The target is a fungal peptide-methionine (S)-S-oxide reductase.

Target sequence: MASNIVSKIKTTESSQLAAFAAGCFWGVEHIFRKHFNVPDQIVDIKVGYANGKEDIHSPSYKAVCTGATNFAEAVLVSYEPSRVSYKELTEFFFRIHDPTTLNSQGPDVGTQYRSGIYYTTPEQQDVAQRVKDVFQREWYKDSKIVTNIEPLKSFYDAEEYHQLYLHVNKDGYTCPTHFLREKPL

Starting minibinder: VPARFEAATDPAELRRLTHLVYGFMGYLRWVERNGGADELEVYYSPEEIPEDFELIREFRAYRERLR

Computed backbone of the complex, before any changes:
């Protein structure tokens, strides 16, 4: 299935693309860049808008903030599979947010803040589902994981001033749910 | 006295306004780093910029009262 990926994200001949939605993309980009080596494991990360209404192209931040476009705030990740596995990226994804809250993340309510994994290969789909099943059994016994696992149908880079947001704006907005969780006992 | 934050009884609307404030603050920082608005693609129509500055002032006043 052809996806409509409109991004300036850097790639290499060996890198693969993965997309994750876990609430406000400022915090998601920041915690990914803090945890992984960029550019060795992750070639590049862009924040943007994923898998919204098919007739909307290149939505603005203000439009997405209404919740009416059905675009999710997401990160697009270009990674080297020989340096970091999709399994590792997906496990990290589940550990950095609450995946049990439908169309919301902490205080942020709306379809733009939904939990999602948007795969670019069948192998990614298989890995994402397996990791989700493990987290459902071992981390979230009392709550249903609502993360959507679907193909990456579209991605549009957010405006340039959103990129590296928390690096540039150290006192910027931070979502209280974006932290690395330890496995519950 | 503008009161959009204080008039917002819906938590979702309060958060939407907050995201718009931080978004515009990020835009201003980006413009500063890139040589001013006259030489850069303008995110907003120039007519909207005064309203976004007013929203920042409202946010700061709201935050100060919660302190």
């Amino acid at each position: 299935m052809a996806s409509n990926i409109v991004s300036k994200i850097k790639t290499t001949e060996s890198s693969q693309l993965a997309a994750f939605a876990a609430g406000c993309f400022w915090g998601v980009e920041h915690i990914f860049r803090k945890h992984f080596n960029v550019p060795d494991q992750i070639v590049d990360i862009k924040v943007g808008y994923a898998n919204g209404k098919e007739d909307i192209h290149s939505p603005s931040y203000k439009a997405v903030c209404t919740g009416a476009t059905n675009f999710a705030e997401a990160v697009l990740v270009s990674y080297e599979p020989s340096r970091v596995s999709y399994k590792e990226l997906t496990e990290f994804f589940f550990r950095i947010h609450d995946p049990t809250t439908l169309n919301s993340q902490g205080p942020d309510v709306g379809t733009q803040y939904r939990s999602g994994i948007y795969y670019t290969t069948p192998e990614q789909q298989d890995v994402a589902q397996r990791v989700k099943d493990v987290f459902q059994r071992e981390w979230y016994k009392d709550s249903k994981i609502v993360t959507n696992i679907e193909p990456l149908k579209s991605f549009y880079d957010a405006e340039e001033y959103h990129q590296l947001y928390l690096h540039v704006n150290k006192d910027g907005y931070t979502c209280p749910t974006h932290f690395l969780r330890e496995k519950p006992l | 006295v503008p009161a959009r934050f204080e008039a917002a009884t819906d938590p979702a609307e309060l958060r939407r306004l907050t995201h718009l404030v931080y978004g515009f603050m990020g835009y201003l920082r980006w413009v500063e780093r890139n040589g001013g608005a006259d030489e850069l693609e303008v995110y907003y129509s120039p007519e909207e910029i005064p309203e976004d500055f007013e929203l920042i002032r409202e946010f700061r006043a709201y935050r100060e009262r919660l302190r």

All structures and effects on binding described here are computed, not measured.

## Design 1

What does p.Leu20Gln + p.Gly23Ala + p.Gly26Ala do in the binder's first helix? It brings a large predicted gain and becomes the incumbent, the best design so far. Where the glycines hardly reached the target, Ala23 rests against its Trp26 and Tyr61, and Ala26 against its Tyr165. Gln20 gives up leucine's contacts with target Lys62 and Cys65. Alanine may fill small gaps and steady the helix, but the credit cannot be divided here.

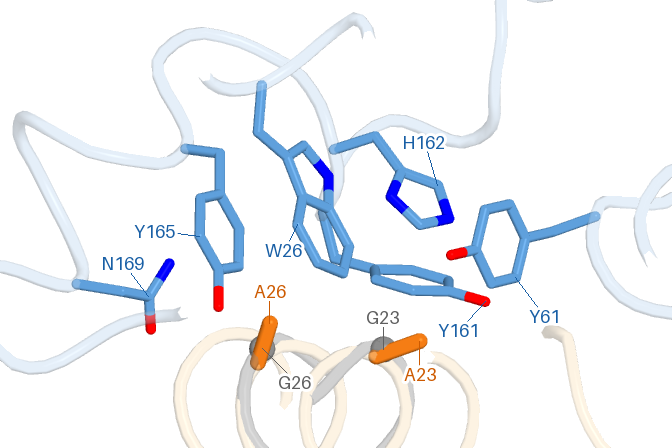
Binder p.Gly23Ala + p.Gly26Ala (old side chains gray, new orange) beside target Trp26, Tyr61 and Tyr165 (blue). The close-ups each come from a single predicted structure, whose polar contacts are dashed; the description keeps to bonds found in a majority of the models.

## Design 2

How does p.Arg15Ser + p.Tyr44Phe compare? It is predicted to be tolerated, and the incumbent stays. Ser15 trades arginine's packing against target Pro107 and Tyr173 for a hydrogen bond to the Val109 backbone. In the binder's loop, Phe44 keeps target Tyr161 but loses Lys62. Both substitutions could be neutral, or they could cancel.

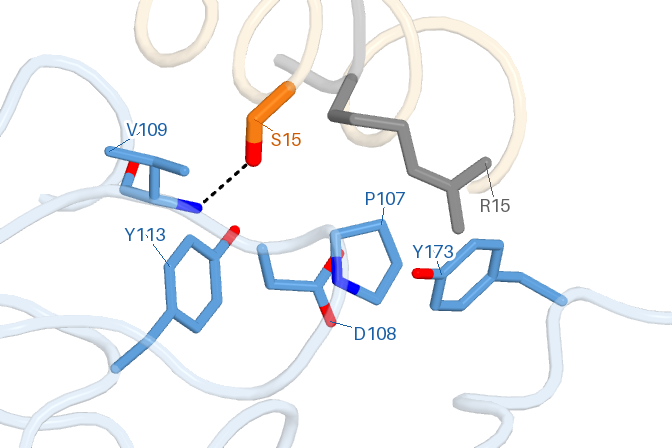
Binder p.Arg15Ser near target Pro107, Val109 and Tyr173.

## Design 3

What about p.Tyr27His + p.Arg29Ala + p.Glu48Asp? The predicted loss is large. In the incumbent, Tyr27 lies against target Tyr161, while Arg29 and Glu48 form salt bridges with target Asp171 and Lys62, respectively. Shorter side chains might miss these partners, but the variant cannot be placed reliably, so its contacts are unknown.

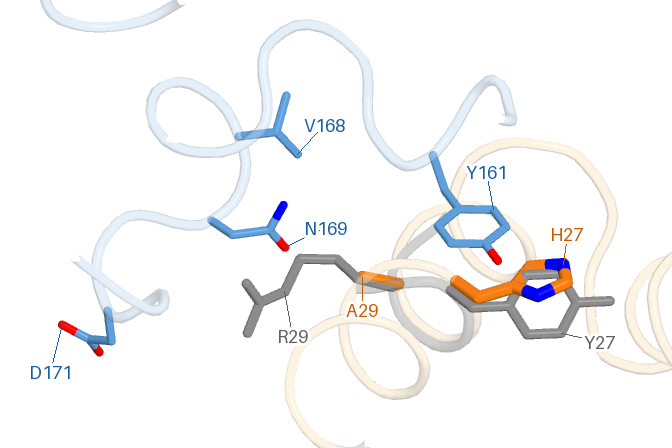
Binder p.Tyr27His + p.Arg29Ala with target Tyr161, Asn169 and Asp171.

## Design 4

Where does p.Ala26Leu + p.Trp30Ile lead? It is predicted to be severely damaging, and no dependable binding arrangement emerges. Leucine may be too bulky where Ala26 meets target Tyr165, and isoleucine lacks the broad ring that Trp30 lays against target Glu160 and Tyr161. Either could be responsible.

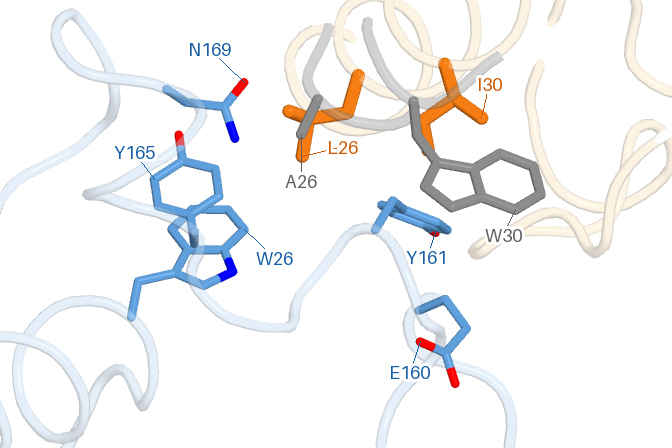
Binder p.Ala26Leu + p.Trp30Ile, overlaid on the incumbent's pose, with target Glu160, Tyr161 and Tyr165.

## Design 5

What follows from p.Glu48Asn, in the second helix? A plain predicted loss. Glu48 lies against target Lys62 and pairs with its positive charge, whereas the shorter, neutral asparagine holds no lasting contact. Because this substitution stands alone, it suggests that reaching the lysine with an acidic group matters.

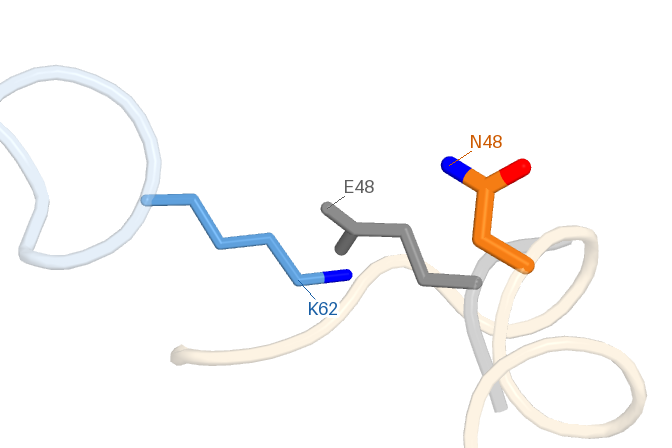
Binder p.Glu48Asn beside target Lys62.

## Design 6

How does the loop take p.Tyr43Phe + p.Tyr44His? The pair is predicted to be highly damaging. Tyr43 contacts target Glu159 and Tyr161 and hydrogen-bonds to the Glu160 backbone, while Tyr44 touches target Lys62 and Tyr161. Losing a hydroxyl at one position or shrinking the ring at the other may loosen this patch, but the variant's placement is too uncertain to tell.

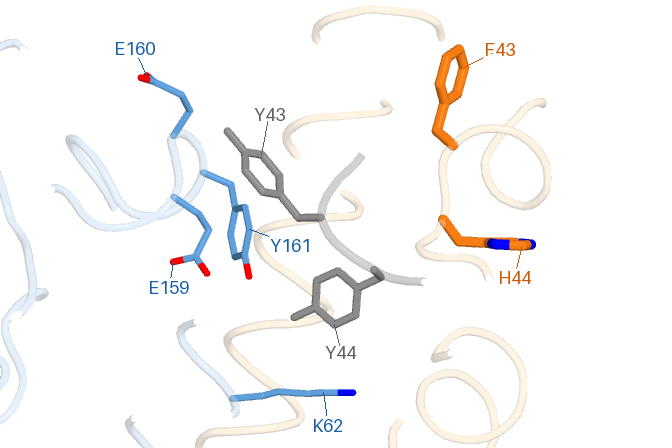
Binder p.Tyr43Phe + p.Tyr44His, overlaid on the incumbent's pose, with target Lys62, Glu159, Glu160 and Tyr161.

## Design 7

What would you expect of p.Tyr22Gln + p.Arg29Lys? It gives a large predicted loss. Gln22 retains target Trp26 but loses the tyrosine's contacts with Gly172 and Tyr173, and binder His19 parts from target Tyr113. Lys29 meets target Val168 instead of Asn169 and Asp171. The missing ring is a plausible cause, though not an isolated one.

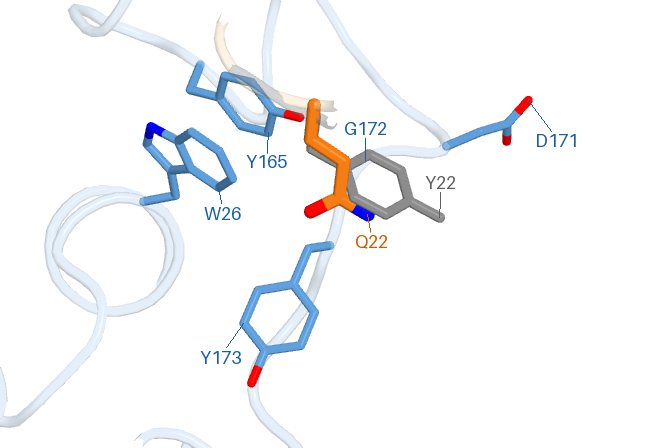
Binder p.Tyr22Gln among target Trp26, Gly172 and Tyr173.

## Design 8

And p.Arg29His? It is predicted to be tolerated, without displacing the incumbent. His29 still hydrogen-bonds to target Asn169 and now touches Val168, but the salt bridge to Asp171 disappears. That bridge therefore looks dispensable, which shifts suspicion in design 7 toward Gln22.

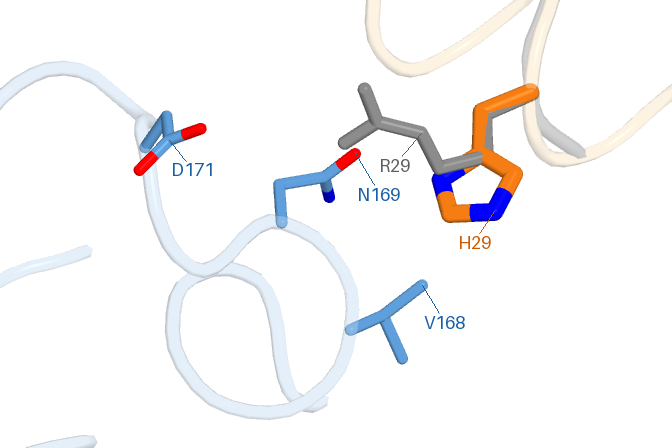
Binder p.Arg29His near target Val168, Asn169 and Asp171.

## Design 9

What does p.Arg15Ser do alone? It is predicted to be advantageous and becomes the new incumbent. Serine leaves target Pro107 and Tyr173, settles against Asp108 and hydrogen-bonds to the Val109 backbone. The smaller residue may let the helix seat better: binder Arg16 now touches target Cys65, Thr18 meets target Tyr173, and His19 hydrogen-bonds to target Tyr61. By comparison, Phe44 appears to have cancelled this benefit in design 2.

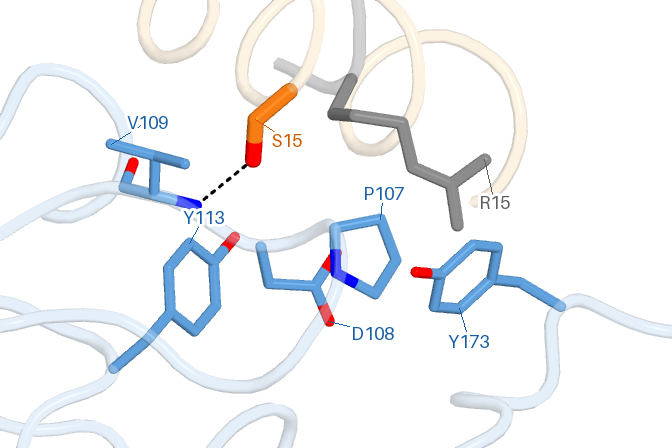
Binder p.Arg15Ser with target Pro107, Asp108 and Val109.

## Design 10

What happens on reverting with p.Ala23Gly? Predicted binding is about unchanged, and the incumbent keeps alanine. Glycine only grazes target Trp26 and Tyr61, but contacts appear elsewhere, including binder Arg16 with target Thr66, and these may compensate. Ala23 is thus not essential in this background.

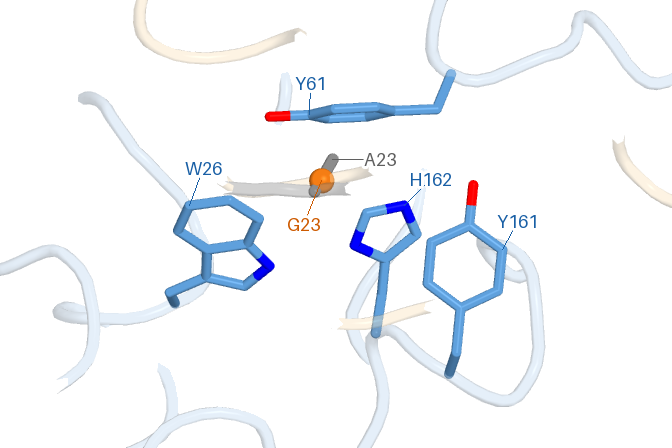
Binder p.Ala23Gly facing target Trp26, Tyr61, Tyr161 and His162.

## Design 11

How does the charge reversal p.Arg29Glu fare? It is predicted to be tolerated but is not carried forward. Arginine's hydrogen bond to target Asn169 goes, and glutamate merely brushes Val168 and Asn169. As with histidine, the result suggests that little depends on a positive charge here.

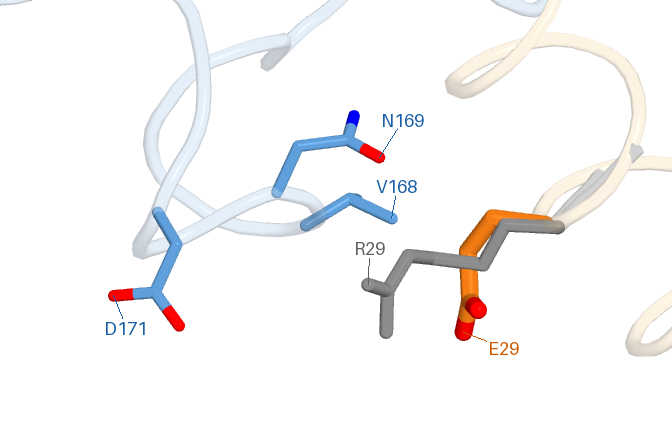
Binder p.Arg29Glu near target Val168, Asn169 and Asp171.

## Design 12

What comes of p.Tyr22Phe? There is no appreciable predicted gain or loss, so tyrosine stays. Phenylalanine covers the same target residues: Trp26, Gly172 and Tyr173. Together with design 7, this implies that the ring does the work and the hydroxyl is optional.

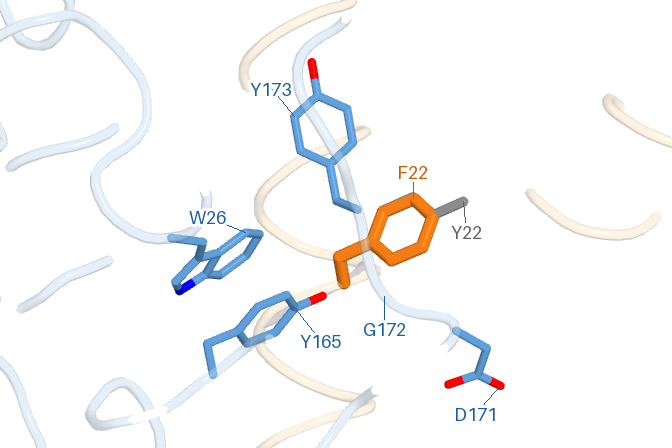
Binder p.Tyr22Phe among target Trp26, Gly172 and Tyr173.

## Design 13

How about p.Arg16Lys + p.Ala23Val + p.Arg33Tyr? A large loss is predicted. Lys16 and Tyr33 lose the arginines' contacts with target Cys65 and Val168, respectively. Val23 reaches target Tyr161 and His162 as well as Trp26 and Tyr61, while binder Ser15 switches its hydrogen bond from target Val109 to Asp108. Branched valine may wedge the helix out of position, although the lost arginines could matter as much.

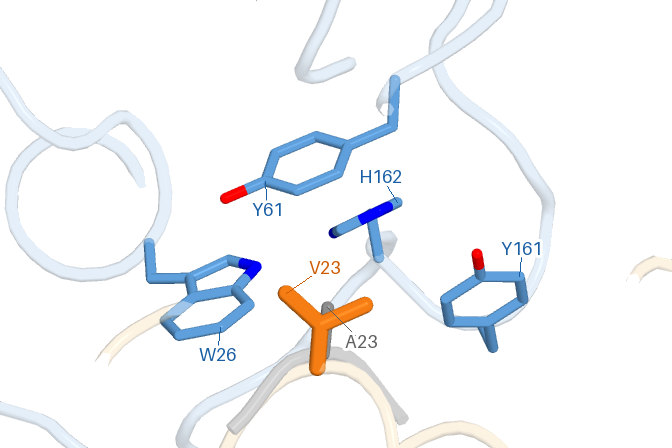
Binder p.Ala23Val facing target Trp26, Tyr61, Tyr161 and His162.

## Design 14

What is the effect of p.Gln20Arg + p.Tyr22Arg + p.Tyr44Leu? It is predicted to be very damaging. Gln20 touches target Lys62 in the incumbent, and arginine there brings like charges together. Arg22 loses target Gly172, and Leu44 scarcely reaches target Lys62 and Tyr161, where tyrosine sat closely. Repulsion and lost aromatic packing may both contribute.

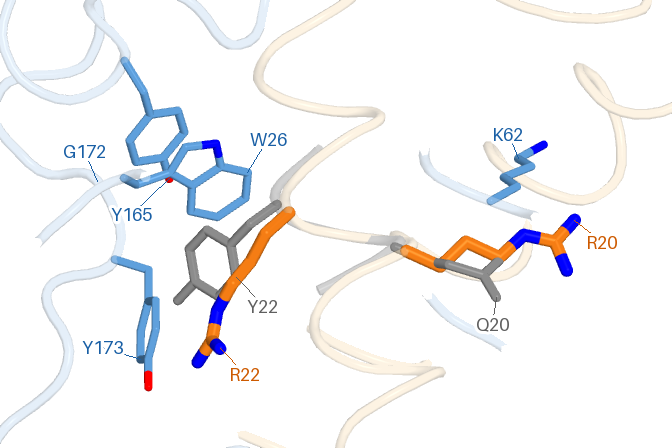
Binder p.Gln20Arg + p.Tyr22Arg with target Trp26, Lys62 and Tyr173.

## Design 15

What does the loop make of p.Glu39Val + p.Glu41Phe? The pair is predicted to be advantageous and joins the incumbent. Neither position holds a lasting target contact before or after, and binder Tyr44 even loses a hydrogen bond to target Tyr161. The contacts do not explain this gain.

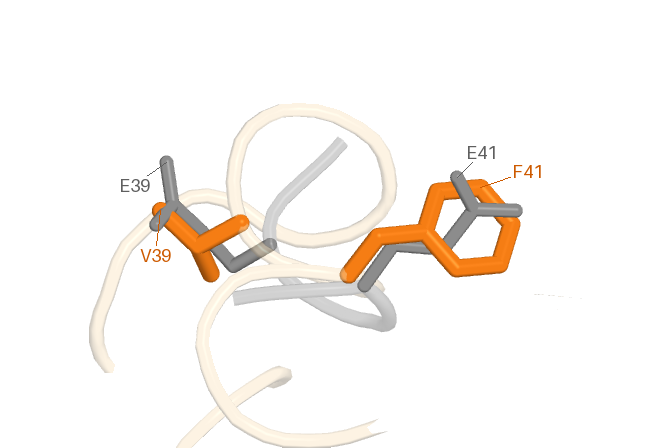
Binder p.Glu39Val + p.Glu41Phe, with no target residue near enough to draw.

## What this target wants

Design 15 is the overall best, with a large predicted gain over the start. It carries p.Arg15Ser + p.Leu20Gln + p.Gly23Ala + p.Gly26Ala + p.Glu39Val + p.Glu41Phe.

Final sequence: VPARFEAATDPAELSRLTHQVYAFMAYLRWVERNGGADVLFVYYSPEEIPEDFELIREFRAYRERLR

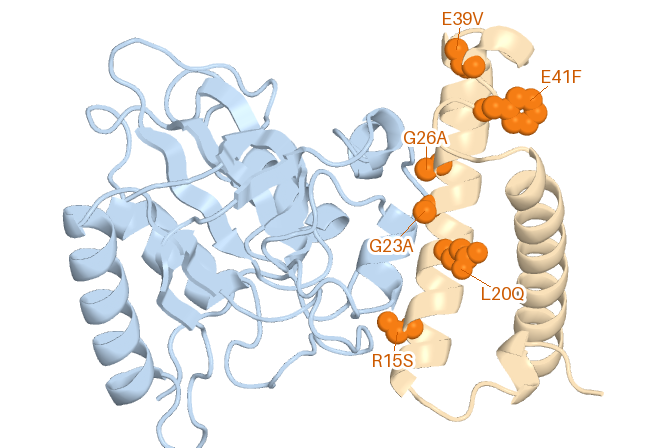
The final complex, with the target pale blue, the binder pale orange and side chains that differ from the start as orange spheres.

The predictions favor a first helix that mixes small residues with rings. The small ones are serine at 15, by the target's Val109 backbone, alanine or glycine at 23, and alanine at 26. Among the rings, tyrosine or phenylalanine at 22 covers target Trp26 and Tyr173, while Tyr27 and Trp30 meet target Tyr161. Binder His19, never varied, hydrogen-bonds to target Tyr61 and Asp108. Position 29 accepts arginine, histidine or glutamate.

Beyond that helix, they favor tyrosines at 43 and 44 against target Tyr161, and glutamate at 48, which joins binder Asp52 in pairing with target Lys62. Valine at 39 with phenylalanine at 41 also helps, for reasons unknown.

The clearest thing to avoid is giving up the Glu48 salt bridge. The predictions also disfavor extra bulk at 23 or 26, positive charge at 20, and loss of the interface's aromatic rings, though these warnings rest on combined substitutions.